The target is a RidA family protein from Bacteroidota.

Target sequence: MKSQLIQSIQNLEKVIKEAGYESKNIVRLNIYTTSSAEFFNCFNIFQNWITKHQIKQASTVLEITSLFETLKIELEATVVK

Starting binder sequence: MKVKSIEQFGEDRYIAEIEIDGRTYFLMYYLNEKELEEFFENPEKFHRRKDKEILEKAYEEYGDNVKTFKVN

Predicted structure:
């Protein structure tokens, strides 16, 4: 879970930046995970990222049965400019 | 909706563990004192209103500059 969370955050930052947006302007951020327990075991990584970018968003963590192949996490962000 | 727990971390951030139809969700909010009172009064109504308002206000203020990204 930890490495996938780090990679997903990096991927999210990349697509936001490439589209001409900034991570600080995320207003809604959903986390889809195969295991909420595993996500909260590495929650400090998520929280540190939120704090670093001063993101003030509403978030939902949703536990789902599966993602593609071995994926454990998916991030969905709504951003404004 | 059943609120199983709510925890504060930081001064204004809350994590609520809730159950809807046997499924568990975690909601993370930044709440002021008024919003916290509204959440405790009717958690389900507050959640539905809050989620809807965030998207509606975003489209109202930013129009076509609202964009959603989904990554893994």
């Amino acid at each position: 879970m930890k490495s996938q969370l780090i990679q997903s955050i990096q991927n999210l930052e990349k697509v936001i930046k490439e589209a001409g947006y900034e991570s600080k302007n995320i207003v809604r951020l959903n986390i889809y995970t195969t295991s909420s327990a595993e996500f909260f075991n590495c929650f400090n990584i998520f929280q540190n990222w939120i704090t670093k970018h001063q993101i003030k968003q509403a978030s939902t963590v949703l536990e789902i049965t599966s993602l593609f192949e071995t994926l454990k996490i998916e991030l969905e962000a709504t951003v404004v400019k | 909706m059943k609120v199983k727990s709510i925890e504060q971390f930081g001064e204004d951030r809350y994590i609520a563990e809730i159950e809807i139809d046997g499924r568990t969700y975690f909601l993370m909010y930044y709440l002021n004192e008024k919003e916290l009172e509204e959440f405790f009064e009717n958690p389900e109504k507050f959640h539905r209103r809050k989620d809807k308002e965030i998207l509606e206000k975003a489209y109202e203020e930013y129009g076509d500059n609202v964009k959603t990204f989904k990554v893994n």

All structures here are computed, and every verdict on binding is a prediction drawn from a modeled interface, not a measurement.

## Round 1: position 71

The binder takes one substitution, Val71→Arg, and predicted binding stays about the same. Like valine, arginine rests against the target's Asn11, Leu12 and Val15 and keeps a backbone hydrogen bond to its Leu75, which may explain the tolerance. The starting design remains the reference, the best so far and the base for the next round.

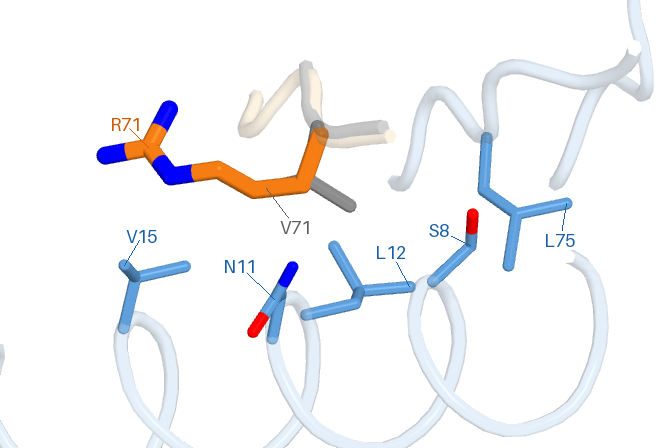
Val71→Arg, with the old side chain in gray, the new one in orange, and target residues including Asn11, Leu12 and Val15 in blue. Dashes in these pictures mark polar contacts in a single prediction; the description keeps to bonds found in a majority of the models.

## Round 2: positions 28 and 70

The binder bearing Met28→Phe + Lys70→Arg is predicted to hold the target about as tightly as the reference does. Phe28 loses methionine's contact with target Phe43, while Arg70 leaves target Tyr32 but adds a salt bridge to target Glu76. Lost packing and added charge pairing may cancel out. Neither substitution is kept.

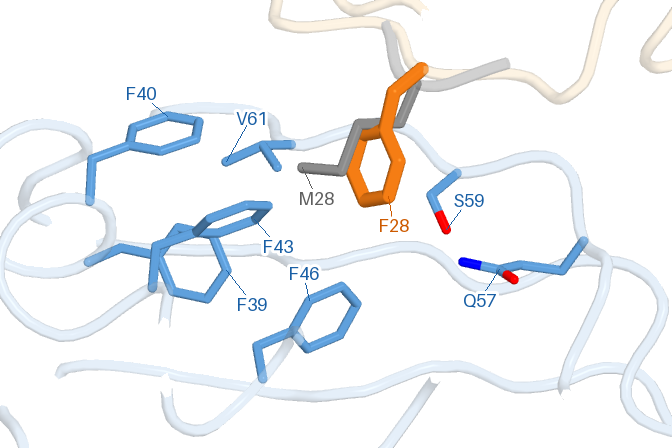
Met28→Phe near target Phe40, Phe43, Ser59 and Val61.

## Round 3: position 71

Val71→Ile leaves predicted affinity essentially unchanged. Isoleucine, another branched side chain suited to a strand, keeps the contacts with target Asn11, Leu12 and Leu75, though not Val15. The reference stands.

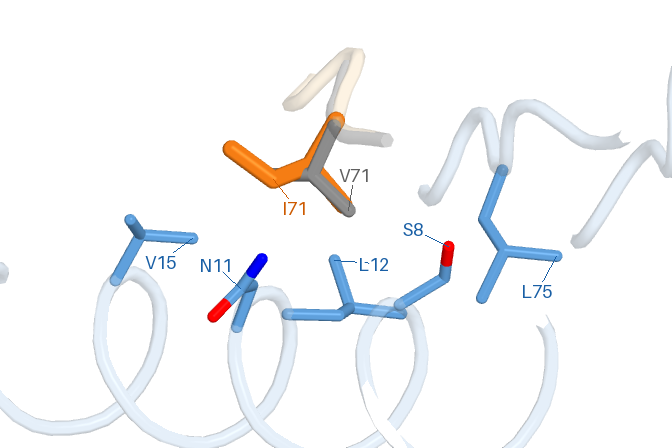
Val71→Ile beside target Asn11, Leu12, Val15 and Leu75.

## Round 4: position 9

Next comes Phe9→Asp, and predicted binding improves. Phe9, on the binder's first strand, only grazes target Phe43 and Gln47, and aspartate is hardly in contact either. Elsewhere, binder Thr24 gains a backbone hydrogen bond with target Glu63, and binder Asp51 settles against target Arg28. The benefit may therefore be indirect, or come from removing a greasy ring with little to do at the interface. Asp9 joins the reference.

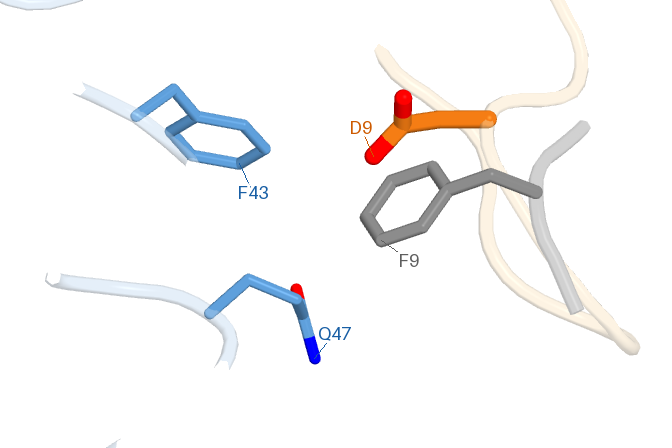
Phe9→Asp with target Phe43 and Gln47.

## Round 5: positions 28, 65 and 69

With Met28→Tyr + Asn65→Ile + Phe69→Asn, the binder is expected to engage far less tightly than the reference, and all three are dropped. Its placement is too uncertain to read new contacts. In the reference, binder Phe69 sits among target Val15, Ile16, Ala19, Tyr21 and Val79. A small polar asparagine plausibly suits that hydrophobic pocket poorly, but the other substitutions may contribute.

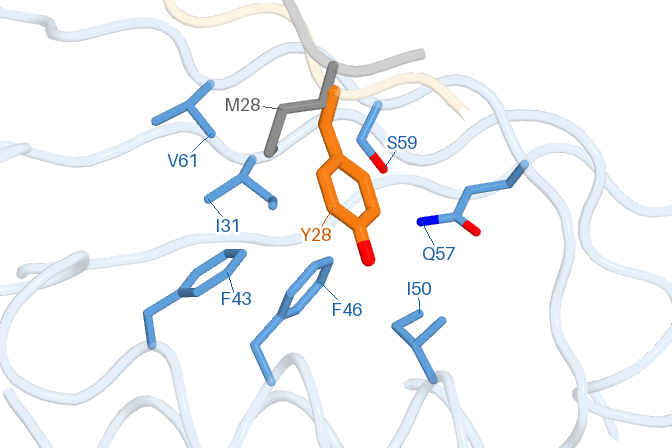
Met28→Tyr with target Phe43, Phe46 and Ser59.

## Round 6: positions 29, 30 and 55

Tyr29→Glu + Tyr30→Val + Leu55→Val lowers predicted affinity. Glu29 still meets target Ala58, and Val55 still meets target Arg28. Val30, on the binder's third strand, scarcely reaches target Lys56, where tyrosine lay, and binder Thr24 loses its backbone bond to target Glu63. Either loss could matter, and the reference is unchanged.

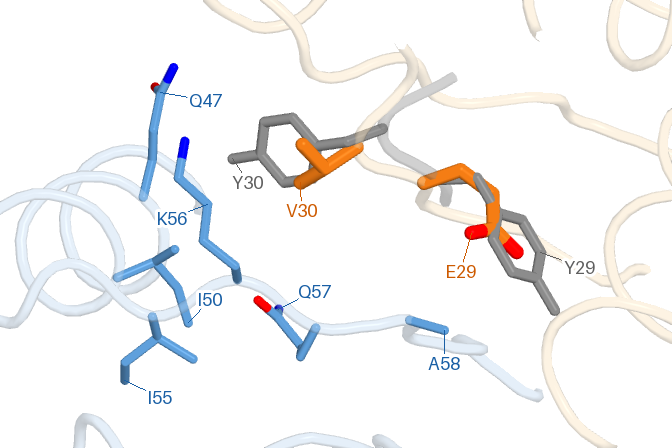
Tyr30→Val and Tyr29→Glu near target Lys56, Gln57 and Ala58.

## Round 7: positions 71 and 72

The binder's tail receives Val71→Ile + Asn72→Phe, and computed binding declines. Phe72 lies against target Leu71 and Glu74 but lacks Asn72's hydrogen bonds to target Ser8 and Glu74. Since Ile71 alone was neutral in the starting design, suspicion falls on Phe72. The pair is discarded.

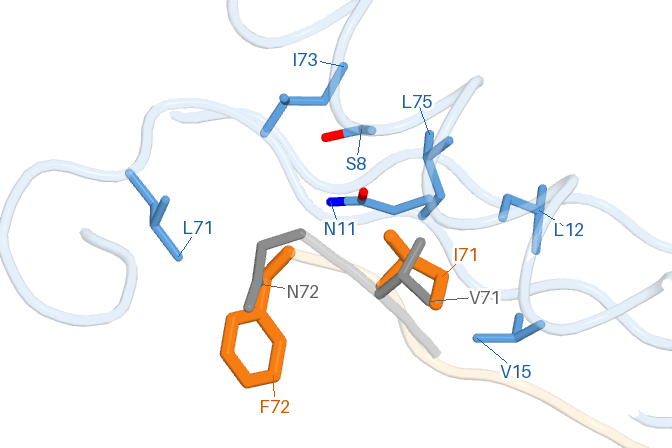
Val71→Ile and Asn72→Phe beside target Ser8, Asn11, Leu12 and Leu71.

## Round 8: positions 29 and 51

A binder carrying Tyr29→Ile + Asp51→Glu is predicted to grip far more weakly than the reference. Ile29 keeps its contact with target Ala58. Glu51, on the binder's second helix, retains the salt bridge to target Arg28 but no longer nestles against it, and hydrogen bonds to target Gln47 and Glu63 vanish elsewhere. The longer acid may fit less well, though it is not tested alone. Neither is kept.

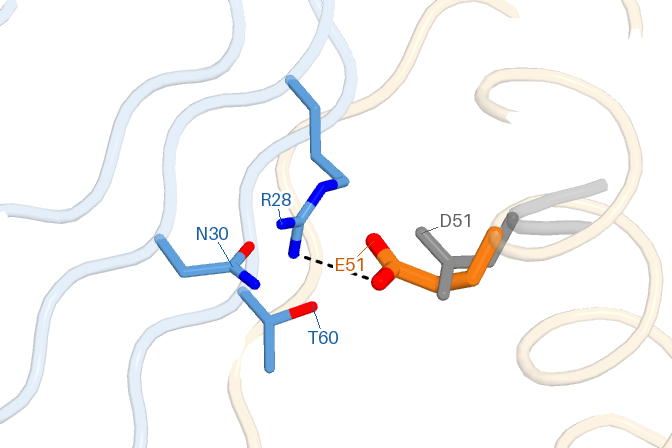
Asp51→Glu with target Arg28, Asn30 and Thr60.

## Round 9: positions 13, 26 and 69

Arg13→Leu + Phe26→Ser + Phe69→Trp boosts predicted affinity. Trp69, on the binder's fourth strand, touches the same pocket residues as phenylalanine, and its larger ring may fill the space better. Leu13 gives up a hydrogen bond to target Gln47, which binder Tyr30 now supplies. Ser26 loses target Ser36 but keeps its backbone pairing with target Val61. The credit cannot be divided, and all three enter the reference.

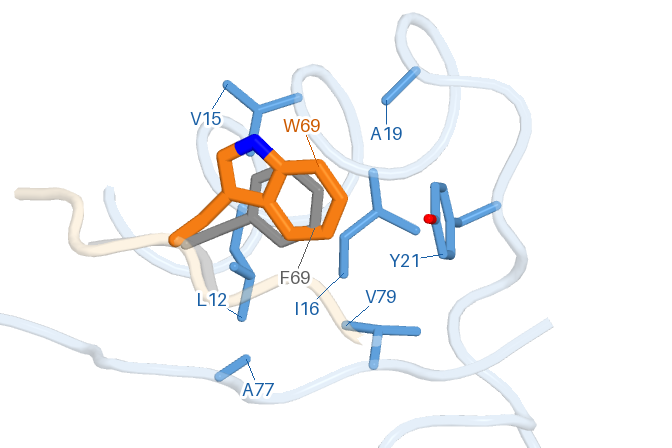
Phe69→Trp among target Val15, Ile16, Ala19, Tyr21 and Val79.

## Round 10: positions 26, 47 and 69

The binder is given Ser26→Phe + His47→Phe + Trp69→Phe, and modeled binding falls sharply. Phe26 regains target Ser36, while Phe47, like histidine, only brushes target Thr60. Phe69 lacks tryptophan's contact with target Tyr21, and binder Tyr30 loses its bond to target Gln47. This fits a preference for the larger ring at 69, although Phe47 could also be costly. The reference holds.

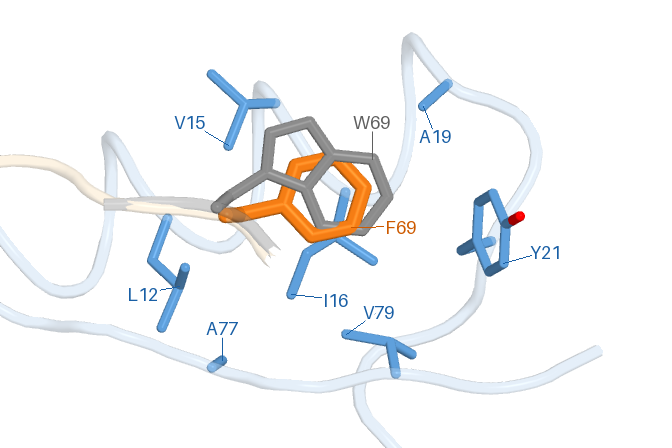
Trp69→Phe among target Val15, Ile16, Ala19, Tyr21 and Val79.

## Round 11: positions 27 and 30

With Leu27→Tyr + Tyr30→Arg, the binder is expected to attach far less tightly than the reference. Tyr27 still lies on target Thr60, but Arg30 loses the hydrogen bond to target Gln47 and most contact with target Lys56, whose positive charge may repel it. Binder Lys70 also loses its salt bridge to target Glu74. Both substitutions are dropped.

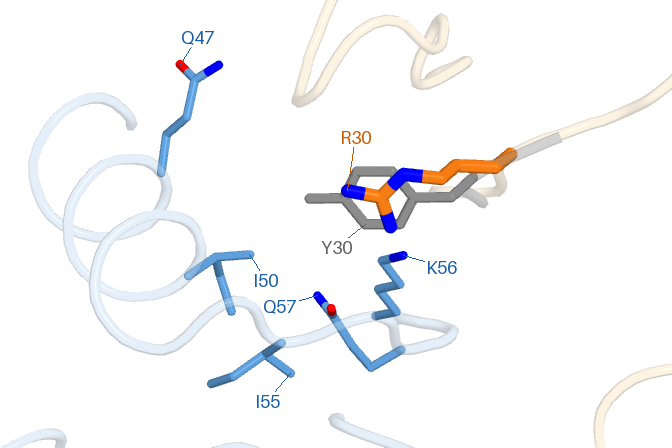
Tyr30→Arg near target Gln47, Ile55 and Lys56.

## Round 12: positions 62, 66 and 67

Tyr62→Val + Val66→Tyr + Lys67→His severely compromises predicted affinity. Val62 keeps target Val80 but loses target Lys81, and nearby binder Asn65 loses its hydrogen bond to target Tyr21. Tyr66 adds packing against target Thr78 and Val80, and His67 preserves lysine's contacts. The new packing apparently cannot offset the disturbance around the target's C-terminus, and the reference stays.

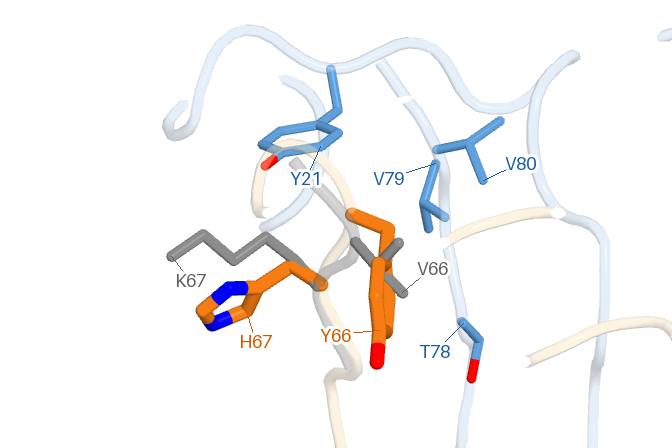
Lys67→His and Val66→Tyr beside target Tyr21, Thr78, Val79 and Val80.

## Round 13: positions 13, 30 and 65

This round makes Leu13→Met + Tyr30→Phe + Asn65→Asp, and predicted binding drops steeply. Phe30 meets target Ile50 and Lys56 but has no hydroxyl for target Gln47, which bonds to binder Asp9 instead. Met13 leans on target Phe43, and Asp65 keeps asparagine's contacts. The missing hydroxyl or the new charge may hurt, but the contacts do not explain so large a fall. Nothing carries forward.

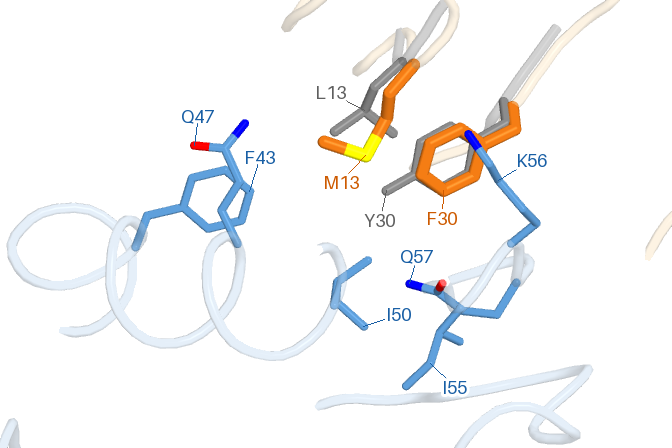
Tyr30→Phe and Leu13→Met with target Phe43, Gln47, Ile50 and Lys56.

## Round 14: positions 27, 55 and 68

The binder bearing Leu27→Ser + Leu55→Ile + Thr68→Val is modeled as binding far more weakly than the reference. Val68 resembles threonine in shape but cannot make its hydrogen bond to target Thr78, and little Ser27 almost loses touch with target Thr60. Those losses may outweigh Ile55's added contact with target Thr78. The set is rejected.

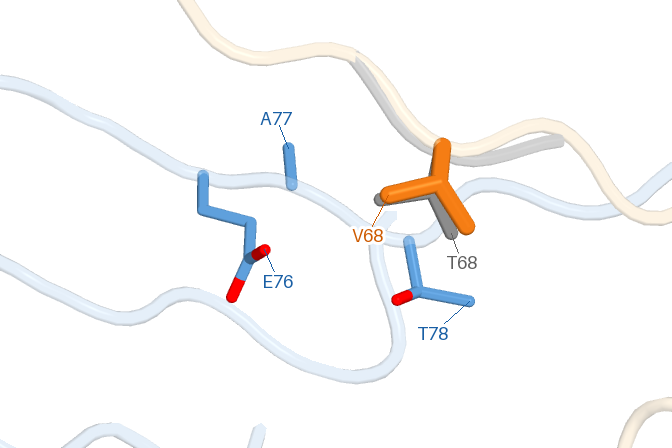
Thr68→Val beside target Glu76, Ala77 and Thr78.

## Round 15: positions 28 and 55

Met28→Gln + Leu55→Glu greatly reduces predicted affinity. Gln28 keeps the backbone bond to target Ser59 but loses methionine's packing against target Phe40 and Phe43, an oily surface that probably suits an amide poorly. Glu55 trades packing against target Arg28 for a salt bridge, which does not rescue the design. The reference is retained.

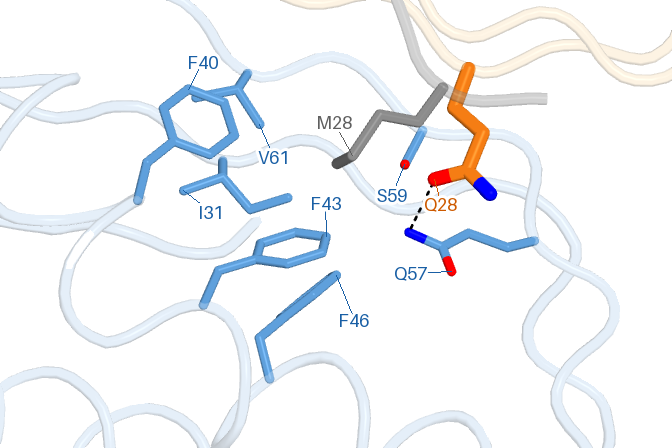
Met28→Gln near target Phe40, Phe43 and Ser59.

## Round 16: positions 13, 51 and 70

The binder takes Leu13→Met + Asp51→Glu + Lys70→Arg, and computed binding is far worse. The contacts offer no clear reason: Met13 rests on target Phe43, Glu51 still pairs with target Arg28, and Arg70 keeps lysine's partners. Met13 and Glu51 have each appeared in another large decline, which makes both suspects. None of the three is kept.

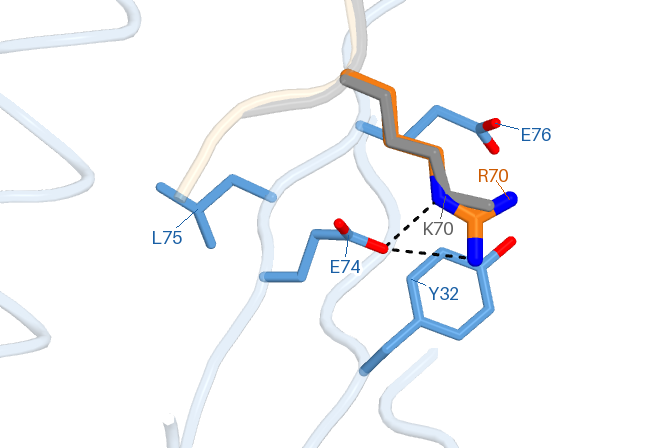
Lys70→Arg with target Tyr32, Glu74 and Glu76.

## Round 17: positions 26 and 55

With Ser26→Phe + Leu55→Tyr, the binder is predicted to engage more tightly than the reference. Phe26 recovers target Ser36 while staying on target Phe40 and Val61, and Tyr55 spans target Arg28 and Thr78. Binder Met28 also reaches target Val61. Broader aromatic packing is a plausible cause, though neither substitution is isolated. Both are kept, and their success suggests that Phe26 was not the main problem in round 10.

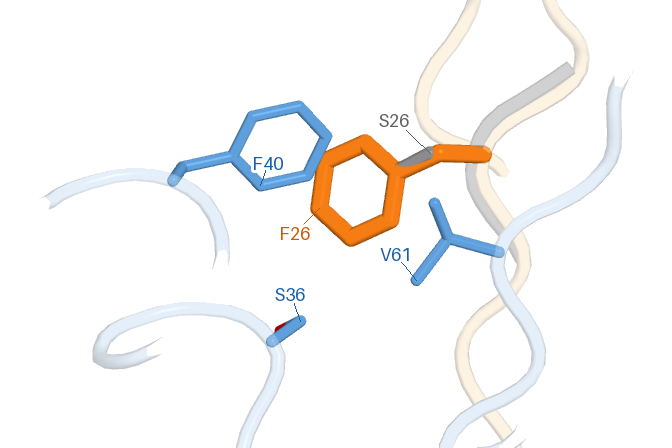
Ser26→Phe beside target Ser36, Phe40 and Val61.

## What this target wants

The round 17 design is the best overall, with far better predicted binding than the start. It carries Phe9→Asp + Arg13→Leu + Leu55→Tyr + Phe69→Trp, with position 26 back at its original phenylalanine.

Final binder sequence: MKVKSIEQDGEDLYIAEIEIDGRTYFLMYYLNEKELEEFFENPEKFHRRKDKEIYEKAYEEYGDNVKTWKVN

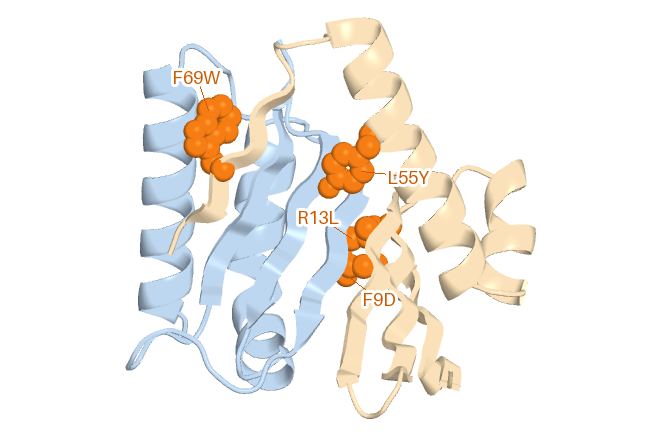
The final complex, with the target in pale blue, the binder in pale orange, and side chains that differ from the start as orange spheres.

The predictions favor a binder that pairs backbones with two target strands, its third strand along the target's Ser59 to Glu63 and its fourth along the target's Leu75 to Val79. Hydrophobic side chains reinforce both pairings: binder Phe26 and Met28 cover the patch around target Phe40 and Phe43, and binder Trp69 occupies the pocket by target Val15 and Tyr21. On the binder's helix, a short acid at 51 and tyrosine at 55 are the favored partners for target Arg28.

The predictions also favor keeping the hydrogen-bonding side chains of binder Tyr30, Thr68 and Asn72, which meet target Gln47, Thr78 and Glu74 respectively, with a positive charge at binder position 70 beside that same glutamate. Binder position 71 tolerates valine, isoleucine or arginine, and peripheral position 9 does better with aspartate than phenylalanine.

They argue against polar amides at binder positions 28 and 69, replacing Tyr30, lengthening Asp51, and shrinking Leu27 or Tyr62. Those warnings come from combined substitutions, so each is an inference, and only Phe9→Asp earns a predicted gain on its own.